# Editing an antibody against a helical DUF4164 protein

The starting design is an antibody Fv modelled against the helices of a DUF4164 domain-containing protein from Hyphomicrobiales.

Target sequence: MAGTRTLSEIEARIGIIQDNIRQLIEQATATSGAESEALVSDRIAQQTEELERLTHERDALAKKTS

Starting design: VH: QVQLVQSGAEVKKPGSSVKVSCKASGGSISASIISWVRQAPGQGLEWMGWILPMVGATNYAQKFQGRVIITADESSNTAYMELNSLKSEDTAVYYCAKILSGYETGSPGLGVWVFGIWGQGTMVTVSS VL: DIVLTQTPLSLPVSLGDQASISCRSSQSLVNIIGDTDLHWYLQKPGQSPKLLIYKASNRASGVPDRFSGSGSGTDFTLKISRVEAEDLGVYFCSQGLRYDSFTFGAGTKLELK

Predicted complex (target, then binder):
Amino acid sequence: MAGTRTLSEIEARIGIIQDNIRQLIEQATATSGAESEALVSDRIAQQTEELERLTHERDALAKKTS
Amino acid sequence: QVQLVQSGAEVKKPGSSVKVSCKASGGSISASIISWVRQAPGQGLEWMGWILPMVGATNYAQKFQGRVIITADESSNTAYMELNSLKSEDTAVYYCAKILSGYETGSPGLGVWVFGIWGQGTMVTVSS
Amino acid sequence: DIVLTQTPLSLPVSLGDQASISCRSSQSLVNIIGDTDLHWYLQKPGQSPKLLIYKASNRASGVPDRFSGSGSGTDFTLKISRVEAEDLGVYFCSQGLRYDSFTFGAGTKLELK
Repeated sequence: MAGTRTLSEIEARIGIIQDNIRQLIEQATATSGAESEALVSDRIAQQTEELERLTHERDALAKKTS
Repeated sequence: QVQLVQSGAEVKKPGSSVKVSCKASGGSISASIISWVRQAPGQGLEWMGWILPMVGATNYAQKFQGRVIITADESSNTAYMELNSLKSEDTAVYYCAKILSGYETGSPGLGVWVFGIWGQGTMVTVSS
Repeated sequence: DIVLTQTPLSLPVSLGDQASISCRSSQSLVNIIGDTDLHWYLQKPGQSPKLLIYKASNRASGVPDRFSGSGSGTDFTLKISRVEAEDLGVYFCSQGLRYDSFTFGAGTKLELK
């Protein structure tokens, strides 16, 4: 049937990453300081890339199973 | 492989608003950071803000806070930038651009804030 | 805000020349993981900007190897080993150290003598 991950599993991970990004942005608006903002910026970018990767995987899997 | 196509040129009066669209093809904007950057005639580039549609997160440059609204419609794969209370100084070409990802460069884990793919630009002229 | 100062603002060349463009940052552009968040774009007349170099020295997809970027910290250089007609236009450096502040240099116009 499928590869190593199901569609449901991918969507659950997407939800976690979405929440992580929301929390990172909330942290950034609540803190001040160049080092704190730089750290949060790097984390947001990394999480967003993972979100994009998972979304591509989800969309590819959904097309195969539809 | 993602392409961004923007709406056509607009001529506006001072005090009015403009809404520019940015439609993506060849990929979804849902998990993409879509940014807006403008360029006044003969001038440099000025970042206005970005949106991450799937998260519903926006961030605006301080200069434009309160005047700019960036939105996205995931079903039409389109981002929008609305600029209110237009002044002659807002005459510029407005670009949408997608933040580069490691997927596009073949370098996973890239984690960089750089504008990899740009729309063709939309000229907005504000004059009486 | 991080200020990027480009020099020169205008660079007249003959085809086949080597060209060198400088960008100086008011602050270090080294991020928390040690990468450098300085990028270069080319904007040809009537066109949108196009990414050339990211993270100071990495060529974007489809960019010829005659383009090279170097530097670290606050001082950066873009070099073109042999200028071709398609290379003419305005070159911008930019920084993306923080998610909420992106700035660009004023640009360097590469033009024929």

Numbering runs sequentially along each chain. The heavy-chain CDR-H2 loop rests on target Gln18, Ile21 and Arg22, while CDR-H1 and CDR-H3 reach target Ser41 through His56. The light-chain loops lie mainly along target Ala34 through Ile44.

All structures and binding effects here are model predictions, and experiments might show something different. Each variant is compared with the reference, the best design so far.

## Heavy-chain Y103E

Q: What happens when this CDR-H3 tyrosine becomes glutamate?

A: Computed binding stays about level. Tyr103 lies against target His56, whereas glutamate leans on target Arg53, so one contact seems to replace another. The edit is not kept.

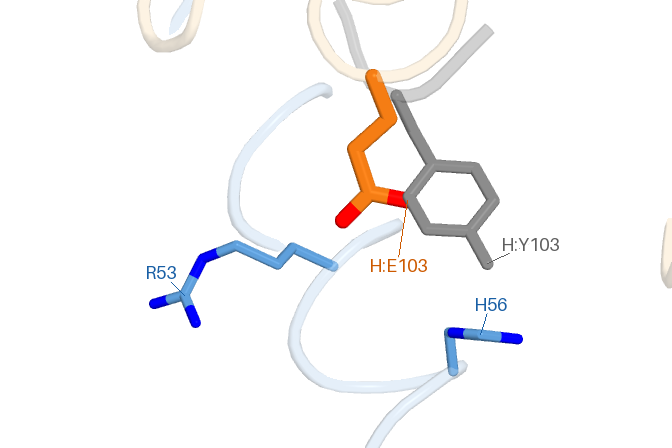
Heavy-chain Y103E beside target Arg53 and His56, with the old side chain gray, the new one orange and target residues blue. These views use one predicted model apiece and draw its polar contacts as dashes; the text counts only contacts that most of the models share.

## Heavy-chain A31S

Q: How does adding a hydroxyl in CDR-H1 play out?

A: Predicted affinity falls. Serine keeps alanine's contacts with target Leu51 and Glu52 and adds Thr55, but makes no hydrogen bond to them. An unpaired hydroxyl beside leucine may be costly, and Ala31 stays.

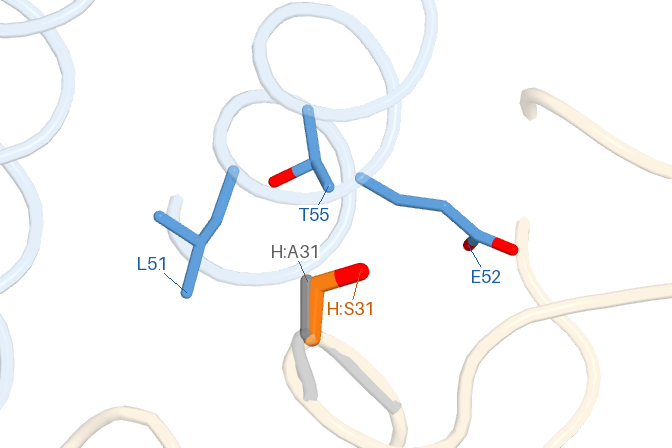
Heavy-chain A31S with target Leu51, Glu52 and Thr55.

## Heavy-chain V55I

Q: What does one extra carbon do in CDR-H2?

A: The predicted effect is neutral. Isoleucine still touches target Gln18 and Ile21 but loses valine's packing and backbone hydrogen bond with Arg22. New CDR-H3 contacts with target Glu49 and His56 may compensate. Valine remains.

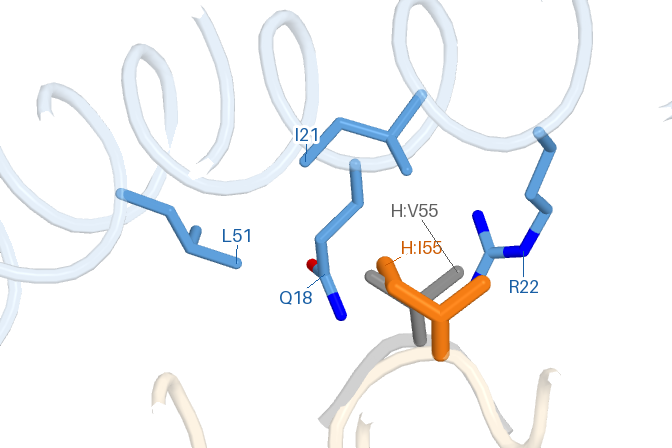
Heavy-chain V55I with target Gln18, Ile21 and Arg22.

## Heavy-chain M54S + W113E, light-chain Y99A

Q: How does the complex respond to replacing three large side chains?

A: Computed binding goes down sharply, and the model cannot place the antibody reliably. In the reference, heavy-chain Met54 covers target Gln18 and Leu51, heavy-chain Trp113 covers Ile44 and Ala45, and light-chain Tyr99 covers Ala28, Ser41 and Ile44. Losing so much packing probably matters, though the blame cannot be divided.

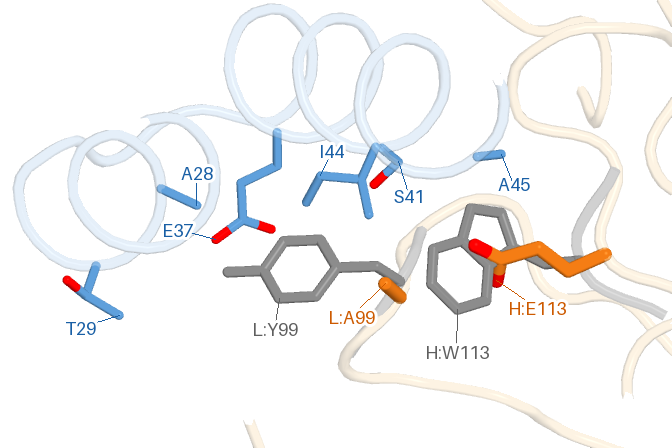
Light-chain Y99A and heavy-chain W113E, overlaid on the reference pose, near target Ala28, Ser41, Ile44 and Ala45.

## Heavy-chain V55S, light-chain D37Y + Y99A

Q: What comes of shrinking two side chains while exchanging an aspartate for tyrosine?

A: The variant underperforms badly in silico. Light-chain Tyr37 replaces a like-charge encounter with target Asp42 by a hydrogen bond. However, heavy-chain Ser55 gives up packing on target Ile21 and Arg22, and light-chain Ala99 no longer reaches target Ala28 or Ile44. These losses plausibly outweigh the new bond.

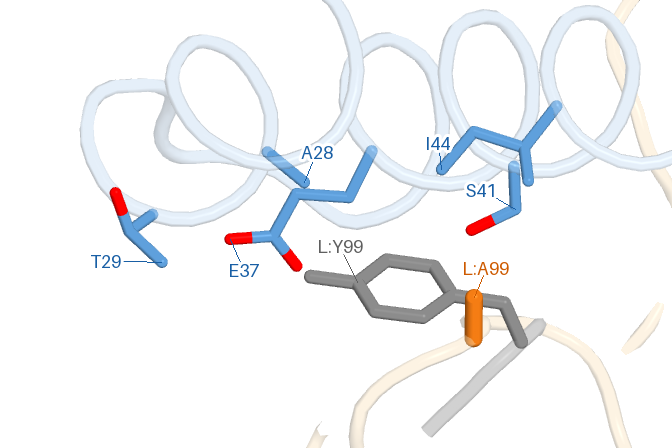
Light-chain Y99A with target Ala28, Ser41 and Ile44.

## Heavy-chain L52G

Q: What follows from removing this CDR-H2 side chain?

A: The edit is predicted to destabilize the complex severely, leaving no dependable binding geometry. Leu52 sits against target Ile21 and Thr48. Glycine probably leaves a hydrophobic gap and may also loosen the loop.

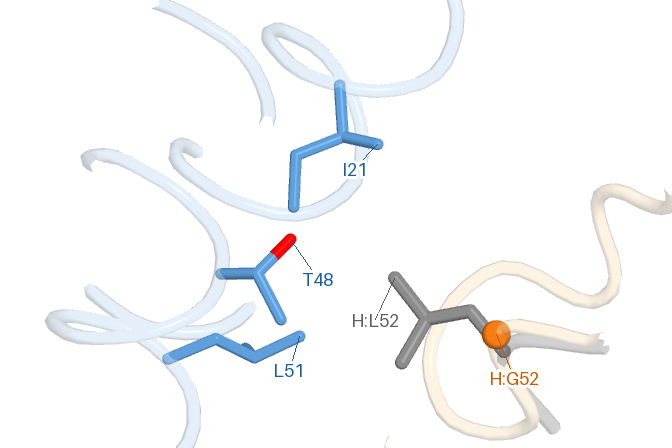
Heavy-chain L52G, overlaid on the reference pose, with target Ile21, Thr48 and Leu51.

## Heavy-chain V55A, light-chain Y99N + D100H

Q: How do these edits in CDR-H2 and CDR-L3 fare together?

A: Their predicted effect is negative. Light-chain His100 hydrogen-bonds to target Glu37, where aspartate brought a like charge. But light-chain Asn99 holds no lasting contact, and heavy-chain Ala55 packs only against target Ile21. Reduced packing is a likely cause, so the reference stands.

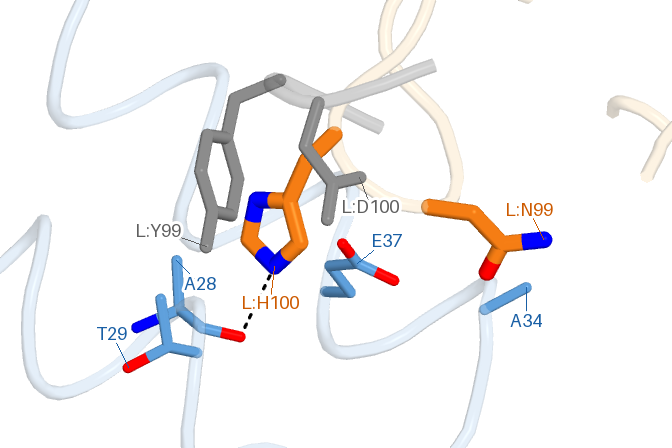
Light-chain Y99N + D100H near target Ala28 and Glu37, with the old binder overlaid on the new pose.

## Heavy-chain S101H

Q: What difference does a ring make at this CDR-H3 position?

A: Predicted affinity hardly moves. Histidine trades serine's hydrogen bond to target Glu52 for packing against target Ala45 and Thr48. Heavy-chain Ser32 now bonds to that glutamate, perhaps balancing the exchange. The edit is set aside.

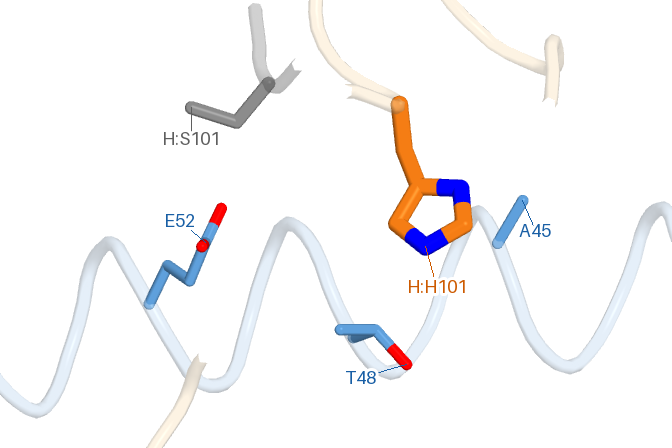
Heavy-chain S101H with target Ala45, Thr48 and Glu52.

## Light-chain Y99G

Q: What happens when glycine replaces this tyrosine, with no other edit?

A: Computed binding goes down. The backbone hydrogen bond to target Ser41 survives, but packing against target Ala28, Ser41 and Ile44 disappears. New hydrogen bonds elsewhere apparently cannot make up for the ring, and tyrosine stays.

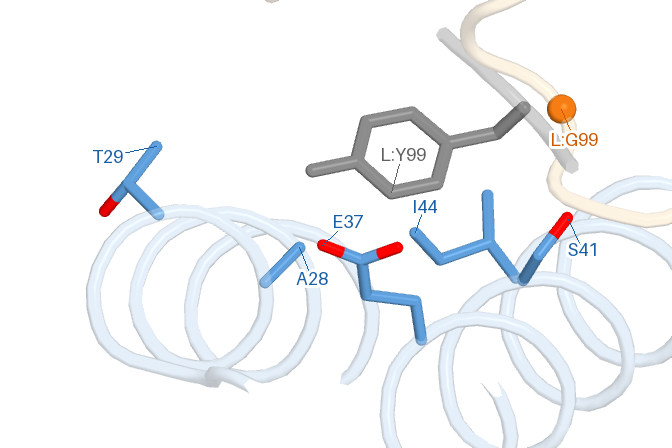
Light-chain Y99G with target Ala28, Ser41 and Ile44.

## Heavy-chain M54T

Q: How does threonine compare with this CDR-H2 methionine?

A: It underperforms in silico. Threonine makes a hydrogen bond to target Gln18 but loses methionine's packing against Gln18 and Leu51. A short, polar side chain seems unable to span this patch.

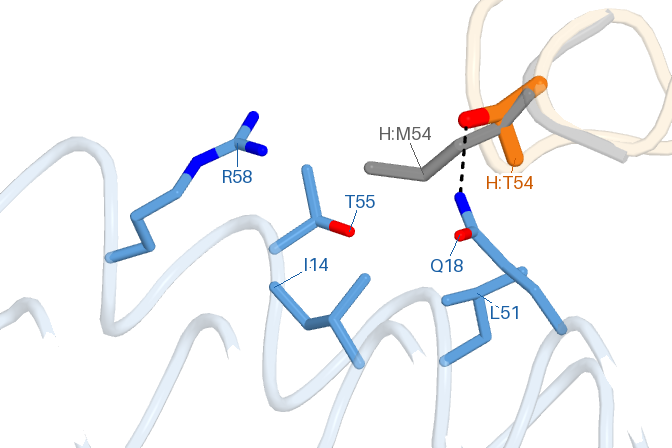
Heavy-chain M54T with target Ile14, Gln18 and Leu51.

## Light-chain I32S

Q: What does a small polar residue do in place of this CDR-L1 isoleucine?

A: Predicted affinity rises. Isoleucine presses against target Leu39 and Asp42. Serine keeps the leucine contact and hydrogen-bonds to the aspartate through both side chain and backbone. A carboxylate is probably better served by donors than by hydrocarbon. This variant becomes the reference.

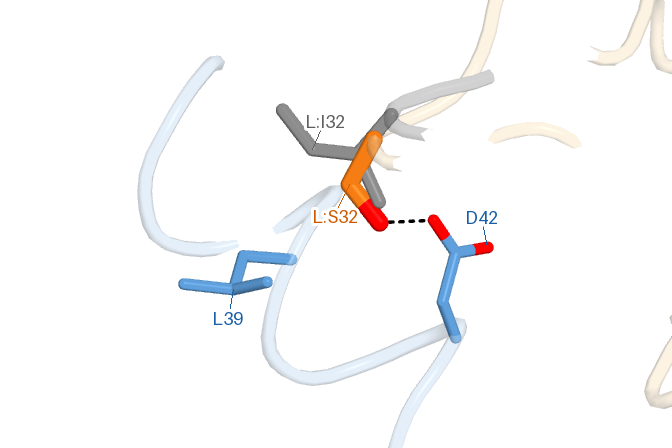
Light-chain I32S with target Leu39 and Asp42.

## Heavy-chain A31P

Q: How does proline fare in CDR-H1?

A: The predicted effect is positive, and the edit is carried forward. In the current reference, alanine already touches target Leu51, Glu52 and Thr55, just as proline does, so these contacts do not explain the gain. Proline may stiffen the loop while keeping the spot nonpolar, unlike serine.

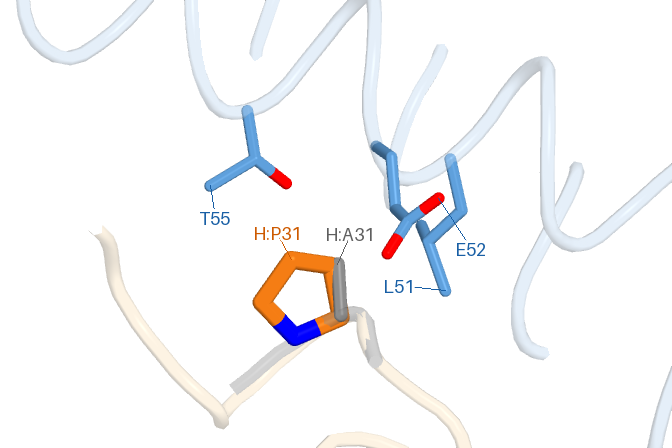
Heavy-chain A31P with target Leu51, Glu52 and Thr55.

## Light-chain D100P

Q: And what does proline do in CDR-L3?

A: It is predicted to destabilize the complex. The like-charge pairing with target Glu37 goes, but proline makes no persistent contact, and light-chain Tyr99 shifts its backbone hydrogen bond from target Ser41 to Glu37. Proline may distort this loop, so aspartate stays.

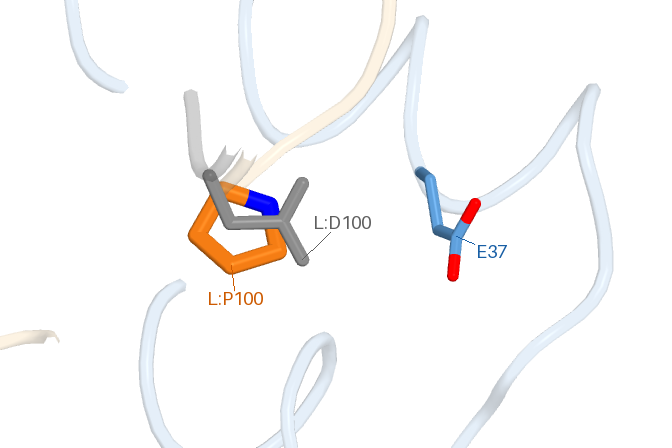
Light-chain D100P with target Glu37.

## Heavy-chain M54S

Q: What does this edit do on its own?

A: Computed binding goes down. Serine only grazes target Gln18, Arg22 and Leu51, losing methionine's packing and its backbone hydrogen bond to Gln18. As with threonine, the lack of nonpolar reach is the likely reason.

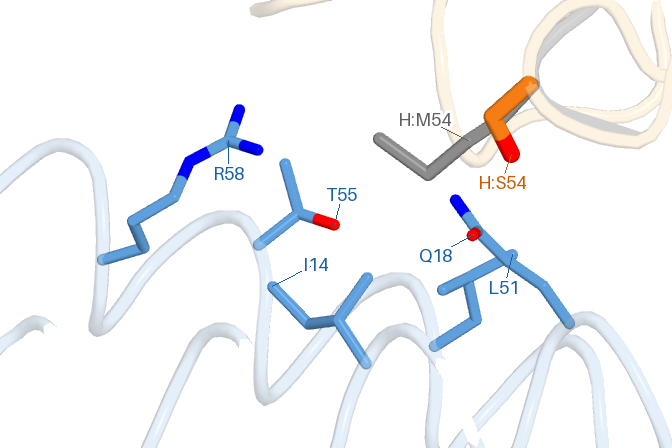
Heavy-chain M54S with target Ile14, Gln18 and Leu51.

## Heavy-chain S101T, light-chain Y99F + D100S

Q: What results from these modest changes to both CDR3 loops?

A: The variant outperforms the reference in silico and replaces it. Heavy-chain Thr101 retains the hydrogen bond to target Glu52 and adds packing against Glu49 and Glu52. Light-chain Phe99 keeps tyrosine's contacts, adding target Val40 and a backbone bond to Glu37. Light-chain Ser100 turns the like-charge pairing with target Glu37 into two hydrogen bonds. Each change could help, but none is tested alone.

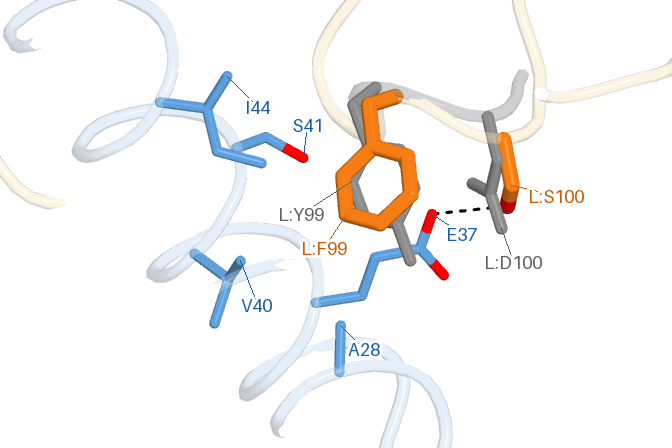
Light-chain Y99F + D100S with target Ala28, Glu37, Val40, Ser41 and Ile44.

## Heavy-chain A57F + K98Y, light-chain R98F

Q: What is the effect of introducing three aromatic rings?

A: Predicted affinity falls steeply. Heavy-chain Phe57 settles against target Ile25, which alanine only brushes, but heavy-chain Tyr98 forfeits lysine's salt bridge to target Glu52. Light-chain Phe98 keeps arginine's packing without its hydrogen bond to the backbone of target Ala34. Removing two positive charges from beside this acidic surface may be the problem. The reference is unchanged.

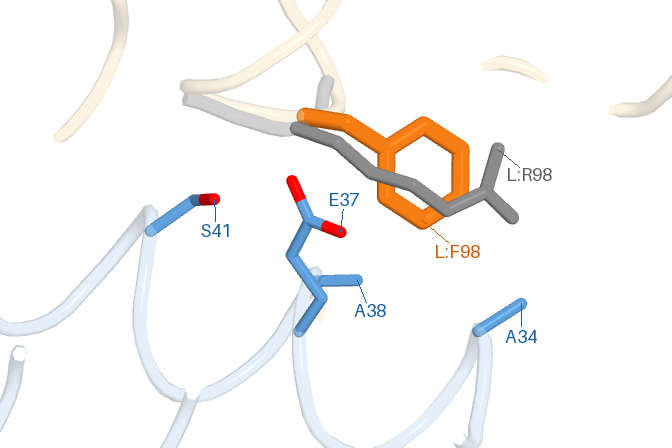
Light-chain R98F with target Ala34, Glu37 and Ala38.

## Heavy-chain M54H + V55K, light-chain L97F

Q: How do two polar CDR-H2 residues and a CDR-L3 ring work out?

A: The predicted effect is strongly negative, and no trustworthy pose emerges. Heavy-chain Met54 and Val55 cover target Ile14, Gln18, Ile21, Arg22 and Leu51 in the reference, while light-chain Leu97 only skims the target. Lysine near target Arg22 could be repelled, but the cause remains uncertain.

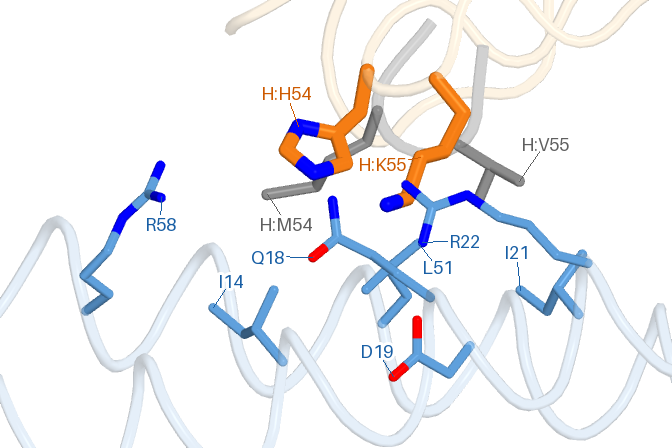
Heavy-chain M54H + V55K, overlaid on the reference pose, with target Gln18, Ile21, Arg22 and Leu51.

## The resulting design and what the target favors

The best design carries heavy-chain A31P + S101T and light-chain I32S + Y99F + D100S. It far outperforms the start in silico, with a confidently modelled interface.

Final design: VH: QVQLVQSGAEVKKPGSSVKVSCKASGGSISPSIISWVRQAPGQGLEWMGWILPMVGATNYAQKFQGRVIITADESSNTAYMELNSLKSEDTAVYYCAKILTGYETGSPGLGVWVFGIWGQGTMVTVSS VL: DIVLTQTPLSLPVSLGDQASISCRSSQSLVNSIGDTDLHWYLQKPGQSPKLLIYKASNRASGVPDRFSGSGSGTDFTLKISRVEAEDLGVYFCSQGLRFSSFTFGAGTKLELK

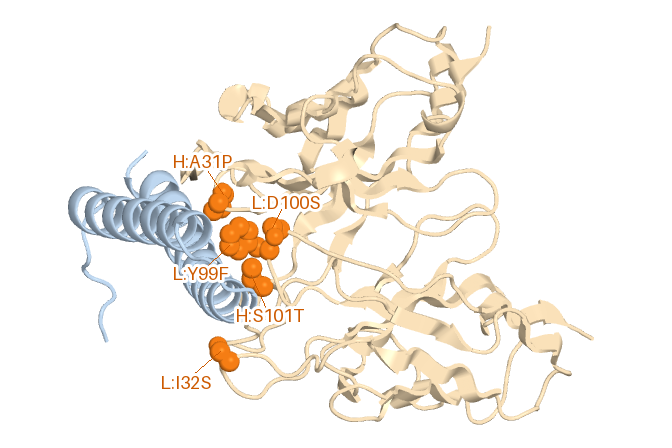
The final complex, with the target pale blue, the binder pale orange and the changed side chains as orange spheres.

The predictions favor nonpolar cover for target Ile21 and Leu51, supplied by heavy-chain Pro31, Leu52, Met54 and Val55. Around target Ile44, they favor an aromatic ring at light-chain position 99. Heavy-chain Trp113 shares that patch, though its role is never isolated.

The target's acidic residues appear to want donors or positive charge: light-chain Ser32 for Asp42, light-chain Ser100 for Glu37, and heavy-chain Lys98 and Thr101 for Glu52. The evidence is clearest for light-chain Ser32, since the others change only in combinations.

The models argue against glycine at heavy-chain 52 or light-chain 99, short polar residues at heavy-chain 31 or 54, and proline at light-chain 100. Combinations that strip hydrophobic packing or remove positive charges also fare poorly, even when they add a contact elsewhere.